Reading the interface between a minibinder and YybR

A proline, the second of two in a row, sits in a loop at our site on YybR, a putative helix-turn-helix transcriptional regulator. Nearby lie strands bearing valines and arginines, and a helical surface with polar and charged side chains. Our binder is a helical protein of 83 residues.

Target sequence: MTRGDLFDPACPTRRLLDRIGSKWTSMVVKLLAEADPAELRFSELQRRMPGVSQKMLSVTLRALAEDGLVTRRVEGAVPPRVHYGLTELGRSLEVPLAALREWAEAHMAEIDTAAGRVS

Starting binder: MELTIEEFIEENGKYLKELAKQGASKEELKDFIDDIMVYVMDASGFNIKLLRKVVELYKDVDEETYNDKKEMLKEIEEEKAAQ

Predicted structure:
Amino acid sequence: MTRGDLFDPACPTRRLLDRIGSKWTSMVVKLLAEADPAELRFSELQRRMPGVSQKMLSVTLRALAEDGLVTRRVEGAVPPRVHYGLTELGRSLEVPLAALREWAEAHMAEIDTAAGRVS
Amino acid sequence: MELTIEEFIEENGKYLKELAKQGASKEELKDFIDDIMVYVMDASGFNIKLLRKVVELYKDVDEETYNDKKEMLKEIEEEKAAQ
């Protein structure tokens, strides 16, 4: 294992952090973890993710699937139904993501006050 | 041999029209086309000609959605042109 060469531009950890730093990734992993072992259809994910475009969700899911974090299963062809779930590695990623979300929930009011943002 | 992506879109377009005749709701029809879209995006690597064919399926289902998808397609075209 490379010893966390976070400051090396070629570091694989940087690439992963860029990918999972997206709020869409955090939302996807949370929703799939809540449904696990059941899968969710693409449209179900999109409806539960206010503001995500179809393009952005598709890009996010494709990247997560390429990294082995999400499963993608196509049921049928006419009509198709595209289902998503978590791999074992993807389930393990929810642990640190949930912790980060909990931290955010606990501290965002304080952070917003310090930055001069109302309410 | 399996269907080409273009044949896949064509066959699903026929099925979509049959669902509409049978009284499927706008939401059900949009969910159906969304699945076609996500499949084609992945299978074709965001091929513009194929995505445009899928976008056209929204036209008779919901005008607002159709316009939104046309804008999405323009964004994808612009990103590819910038590469």

Nothing here is measured in a laboratory: every structure and every outcome is computed. Each trial mutates the binder and is compared with the reference, the best design so far. At the outset, the binder's first two helices meet the target loop from Ala77 to Pro80, while its second and fourth helices reach target Gln54 and Lys55.

What consequence does Phe32→Tyr have for binding? Prediction: essentially none. In the binder's second helix, either ring lies against target Pro79 and Pro80. The added hydroxyl finds no partner on the target, and the starting design remains the reference.

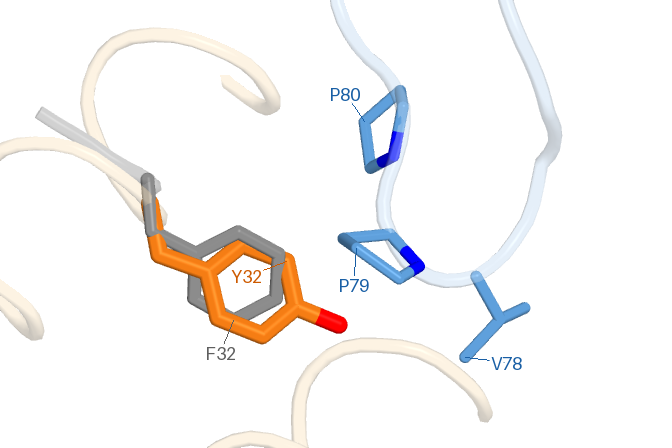
Phe32→Tyr beside target Val78, Pro79 and Pro80, with the old side chain gray, the new one orange and target residues blue. Each close-up shows one of several predicted models, with close polar atoms joined by dashes; the description keeps to bonds found in a majority of the models.

Is Asp35→Glu an improvement or a regression? Prediction: an improvement. This second-helix residue keeps its salt bridge to target Arg41, but trades contacts with Pro80, Arg81 and the Val82 backbone for one with Pro79. Binder Met41 also gains target Lys55. The extra methylene may let the acid reach its partner more comfortably. Glu35 joins the reference.

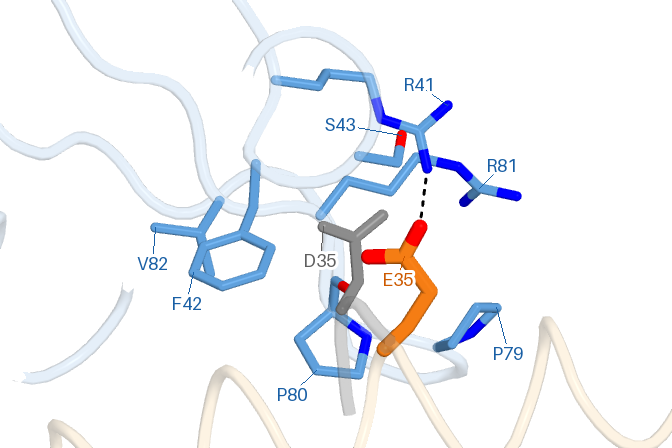
Asp35→Glu with target Arg41 and the stretch from Pro79 to Val82.

Where does the variant with Asn12→Ser and Tyr39→Leu land relative to the reference? Prediction: far below it. Asn12, in the first helix, hydrogen-bonds to the backbone of target Ala77 and touches Val78; the shorter serine holds neither. Leucine, in the second helix, keeps Pro80 but exchanges Val74 for Val82. Either mutation could be responsible, and neither is kept.

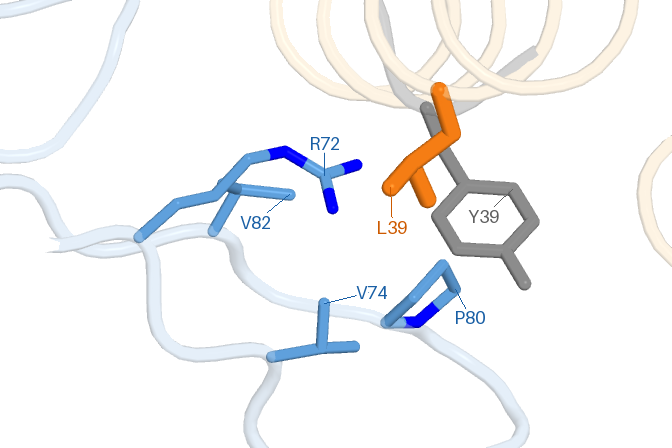
Tyr39→Leu among target Arg72, Val74, Pro80 and Val82.

What is the expected outcome of Asp34→Val with Glu75→Val? Prediction: probably much diminished binding. Asp34 only grazes target Gln54, and Glu75, in the fourth helix, only grazes Lys55. Val34 finds target Phe42, Val75 finds no lasting partner, and binder Val38 loses target Val82. Valine is a poor helix former and two negative charges disappear, but we cannot apportion the blame.

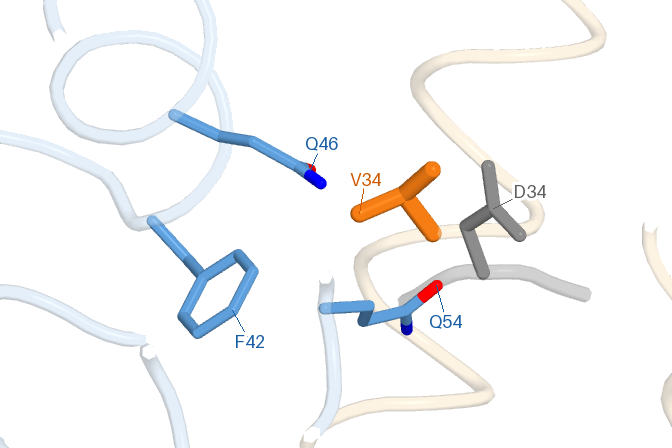
Asp34→Val near target Phe42, Gln46 and Gln54.

What's the likely effect of Asp42→Ala? Prediction: likely no real change. Late in the second helix, the aspartate forms salt bridges with target Arg62 and Arg72. Alanine gives up both, yet keeps the backbone hydrogen bond to Arg62 and still rests against Arg72. Perhaps the bridges barely repay the cost of stripping water from the charges. The reference stands.

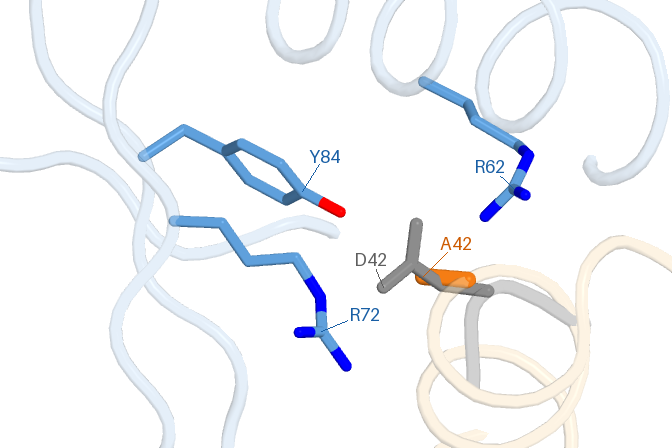
Asp42→Ala with target Arg62, Arg72 and Tyr84.

Is binding worse or better with Asp34→Glu? Prediction: much worse. The charge is unchanged, and where aspartate skims target Gln54, glutamate skims Phe42, Gln46 and Gln54. Such faint contacts do not explain so large a loss. Asp34 stays.

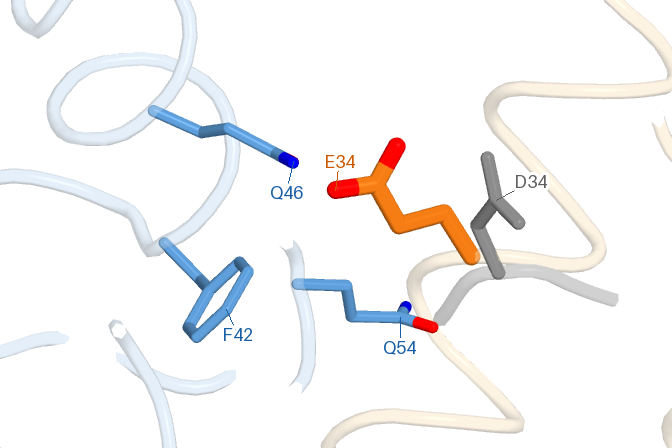
Asp34→Glu near target Phe42, Gln46 and Gln54.

What do Met41→Ser and Gly45→Trp together do to binding? Prediction: it becomes much weaker. Binder Met41 spreads across target Gln54, Lys55 and Ser58, whereas serine offers just a hydrogen bond to Gln54. Tryptophan, in the loop after the second helix, leans on target Arg62, which glycine hardly reaches, but neighbouring Phe46 slips from target Val59 to Lys55. Lost packing or a strained loop could each account for this.

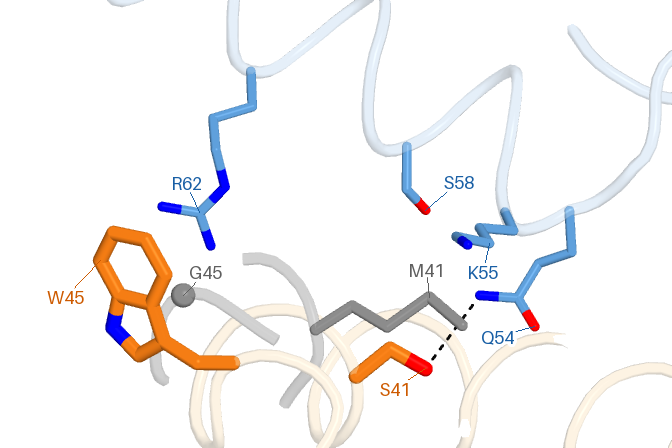
Met41→Ser and Gly45→Trp with target Gln54, Lys55, Ser58 and Arg62.

Is Asn12→Val an improvement or a regression? Prediction: a regression. Valine has no amide to bond with the backbone of target Ala77, and it loses Val78 too. Binder Phe8 also leaves Ala77, which suggests that the asparagine helps hold the first helix against this loop.

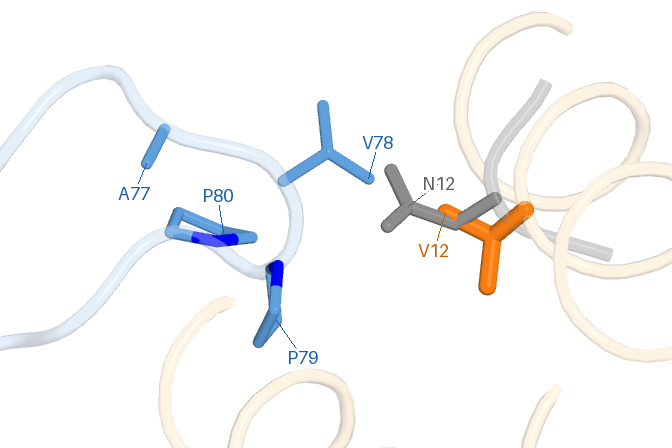
Asn12→Val beside the target loop from Ala77 to Pro80.

Where does Phe8→Trp land relative to the reference? Prediction: below it. From the first helix, both rings contact target Ala77 and Pro80. The larger indole gains no partner and may be awkward to accommodate, though the contacts themselves show no cause.

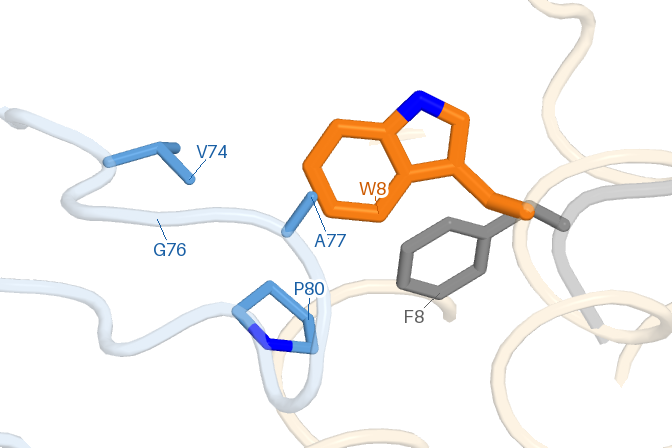
Phe8→Trp with target Val74, Gly76, Ala77 and Pro80.

What outcome should we expect from Tyr39→Gly? Prediction: probably much diminished binding. The tyrosine covers target Val74 and Pro80, while glycine merely brushes Arg72. Binder Phe32, Glu35 and Val38 each lose a contact as well. Removing the ring plausibly uncovers a nonpolar patch, and glycine may loosen the helix besides.

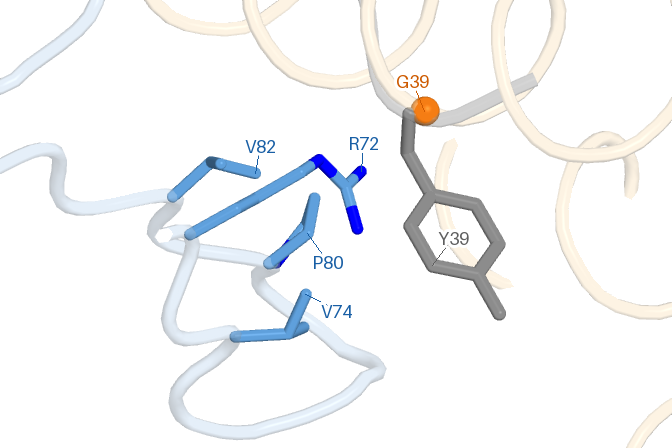
Tyr39→Gly among target Arg72, Val74, Pro80 and Val82.

What's the likely effect of Phe32→Ile? Prediction: likely a gain in binding. In the current reference, phenylalanine contacts target Val78 and Pro79; isoleucine only just reaches Pro79. However, binder Tyr15 picks up Pro79, and Glu35 shifts to Pro80 and hydrogen-bonds to the Val82 backbone. A smaller side chain may let its neighbours settle. Ile32 is carried forward.

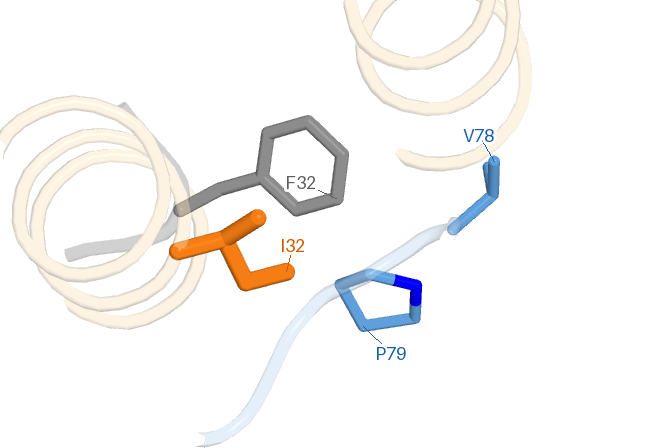
Phe32→Ile beside target Val78 and Pro79.

With Ile32 in place, is binding worse or better with Asp42→Ala? Prediction: neither; it is about the same. The salt bridges to target Arg62 and Arg72 vanish, alanine stays against Arg72, and binder Tyr39 gains a backbone hydrogen bond to that arginine. Losses and gains seem to balance, so the reference keeps its aspartate.

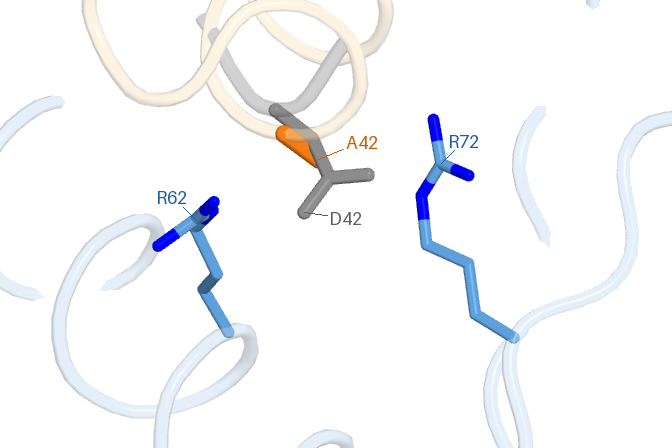
Asp42→Ala with target Arg62 and Arg72.

What consequence does Phe8→Gln have for binding? Prediction: little or none. Glutamine gives up target Pro80 and scarcely meets Ala77, while binder Ile32 and Tyr39 close onto Pro79 and Pro80, respectively. The ring at position 8 appears dispensable, perhaps because others can cover the prolines. The reference is unchanged.

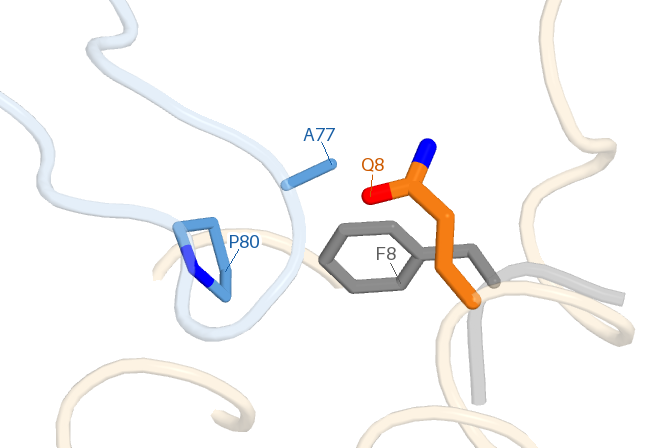
Phe8→Gln beside target Ala77 and Pro80.

Is Glu35→Met an improvement or a regression? Prediction: neither; it performs on par. Methionine forfeits the salt bridge to target Arg41 and the hydrogen bond to the Val82 backbone, but lies along both Pro79 and Pro80. Nonpolar contact apparently compensates for the polar bonds. Glu35 remains.

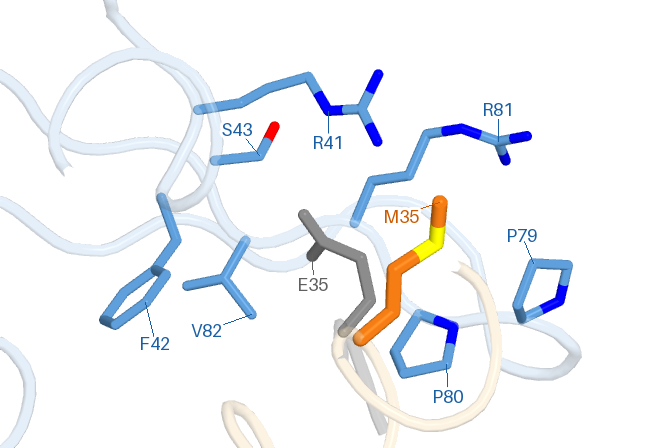
Glu35→Met with target Arg41 and the stretch from Pro79 to Val82.

Where does the variant with Phe8→Val and Ile36→Val land? Prediction: above the reference. Both smaller side chains still touch target Pro80, though position 8 lets go of Ala77. Binder Ile32 gains Pro79 and Tyr39 gains Pro80, while Tyr15 and Glu35 lose some loop contacts. Less bulk may seat the prolines better, but neither mutation can be credited alone. Both enter the reference.

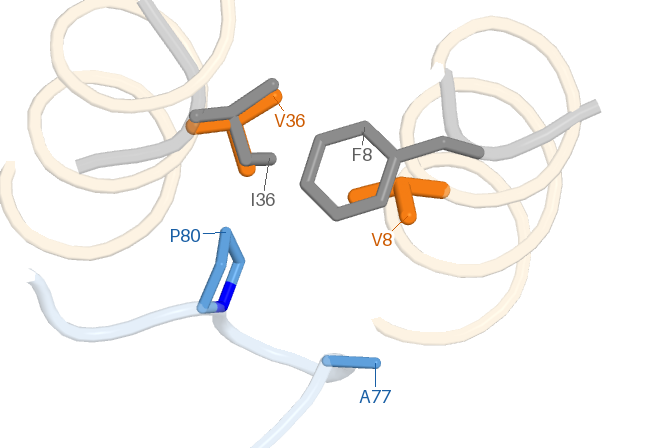
Phe8→Val and Ile36→Val with target Ala77 and Pro80.

What is the expected outcome of Met37→His? Prediction: probably diminished binding. This second-helix methionine rests against target Gln54. Histidine makes a hydrogen bond to it instead, and binder Met41 loses target Lys55. A flexible nonpolar chain seems to suit this spot better than a rigid polar ring, so Met37 stays.

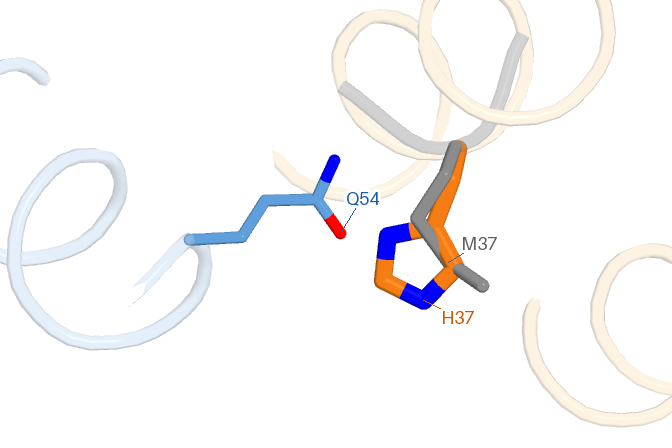
Met37→His beside target Gln54.

With Val8 and Val36 present, what's the likely effect of Asp42→Ala? Prediction: likely a gain in binding. In this reference the aspartate forms a salt bridge with target Arg72 but not Arg62. Alanine preserves the backbone hydrogen bond to Arg62 and the contact with Arg72. With less charge pairing to surrender, alanine's liking for helices may tip the balance, although no new contact explains the gain. Ala42 is adopted.

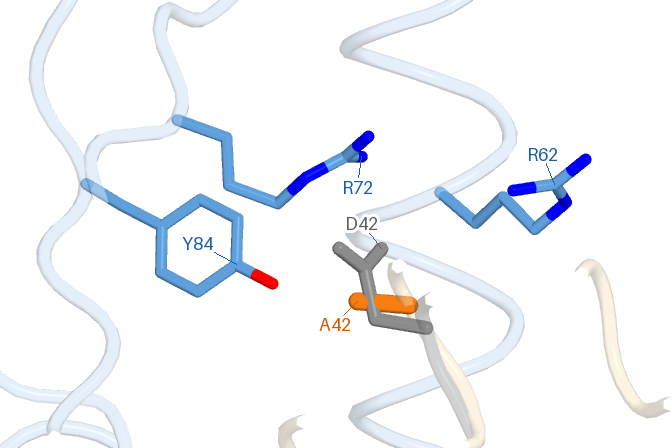
Asp42→Ala with target Arg62, Arg72 and Tyr84.

Is binding worse or better with Asn12→Leu? Prediction: much worse. Leucine still touches target Val78, and binder Glu11, Tyr15 and Ile32 all gain contacts with the loop, but the hydrogen bond to the Ala77 backbone is gone. Every replacement tried here loses that bond and fares poorly, suggesting that extra nonpolar contact is no substitute for it.

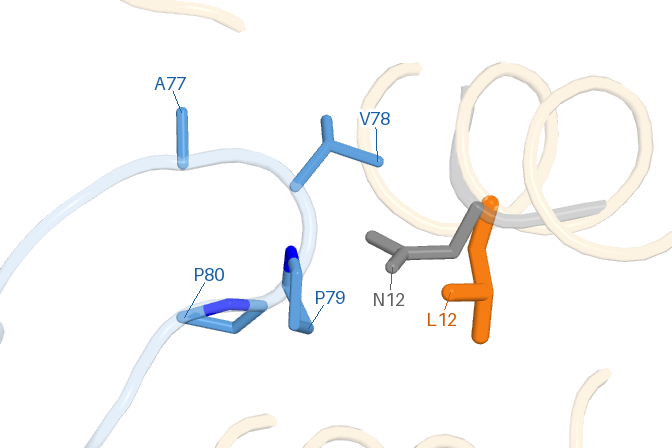
Asn12→Leu beside the target loop from Ala77 to Pro80.

The best design overall carries Phe8→Val, Phe32→Ile, Asp35→Glu, Ile36→Val and Asp42→Ala. It is predicted to bind far better than the starting design, and its interface is modelled with confidence.

Final binder: MELTIEEVIEENGKYLKELAKQGASKEELKDIIDEVMVYVMAASGFNIKLLRKVVELYKDVDEETYNDKKEMLKEIEEEKAAQ

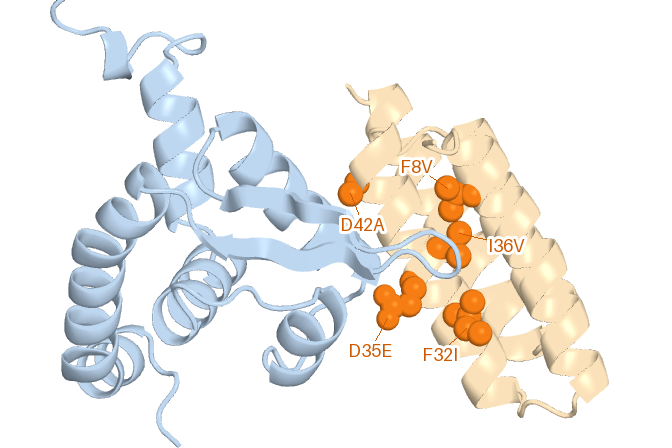
The whole final complex, with the target pale blue, the binder pale orange and side chains that differ from the start as orange spheres.

So what does this target want from a binder? At its proline loop, the predictions favor Asn12 bonding to the backbone of target Ala77, and Tyr39 covering target Val74 and Pro80. Around these they favor modest aliphatic side chains: isoleucine at binder position 32, and valines at 8 and 36, whose benefit is seen only as a pair. Position 35 does well with a longer side chain, either glutamate pairing with target Arg41 or methionine lying along the prolines.

Along the target's helical surface, the favored design lays Met37 against Gln54, Met41 against Lys55 and Ser58, and Phe46 against Ser58, Val59 and Arg62, while the binder's Glu75 and Glu79 pair with Lys55. Binder position 42 needs no acid despite facing two arginines: alanine matches or beats aspartate, depending on the other mutations present.

The predictions argue against replacing Asn12, stripping the ring from Tyr39, enlarging position 8 to tryptophan or putting histidine at 37. They also favor leaving Asp34 alone, since even glutamate is costly there, however little the aspartate appears to touch.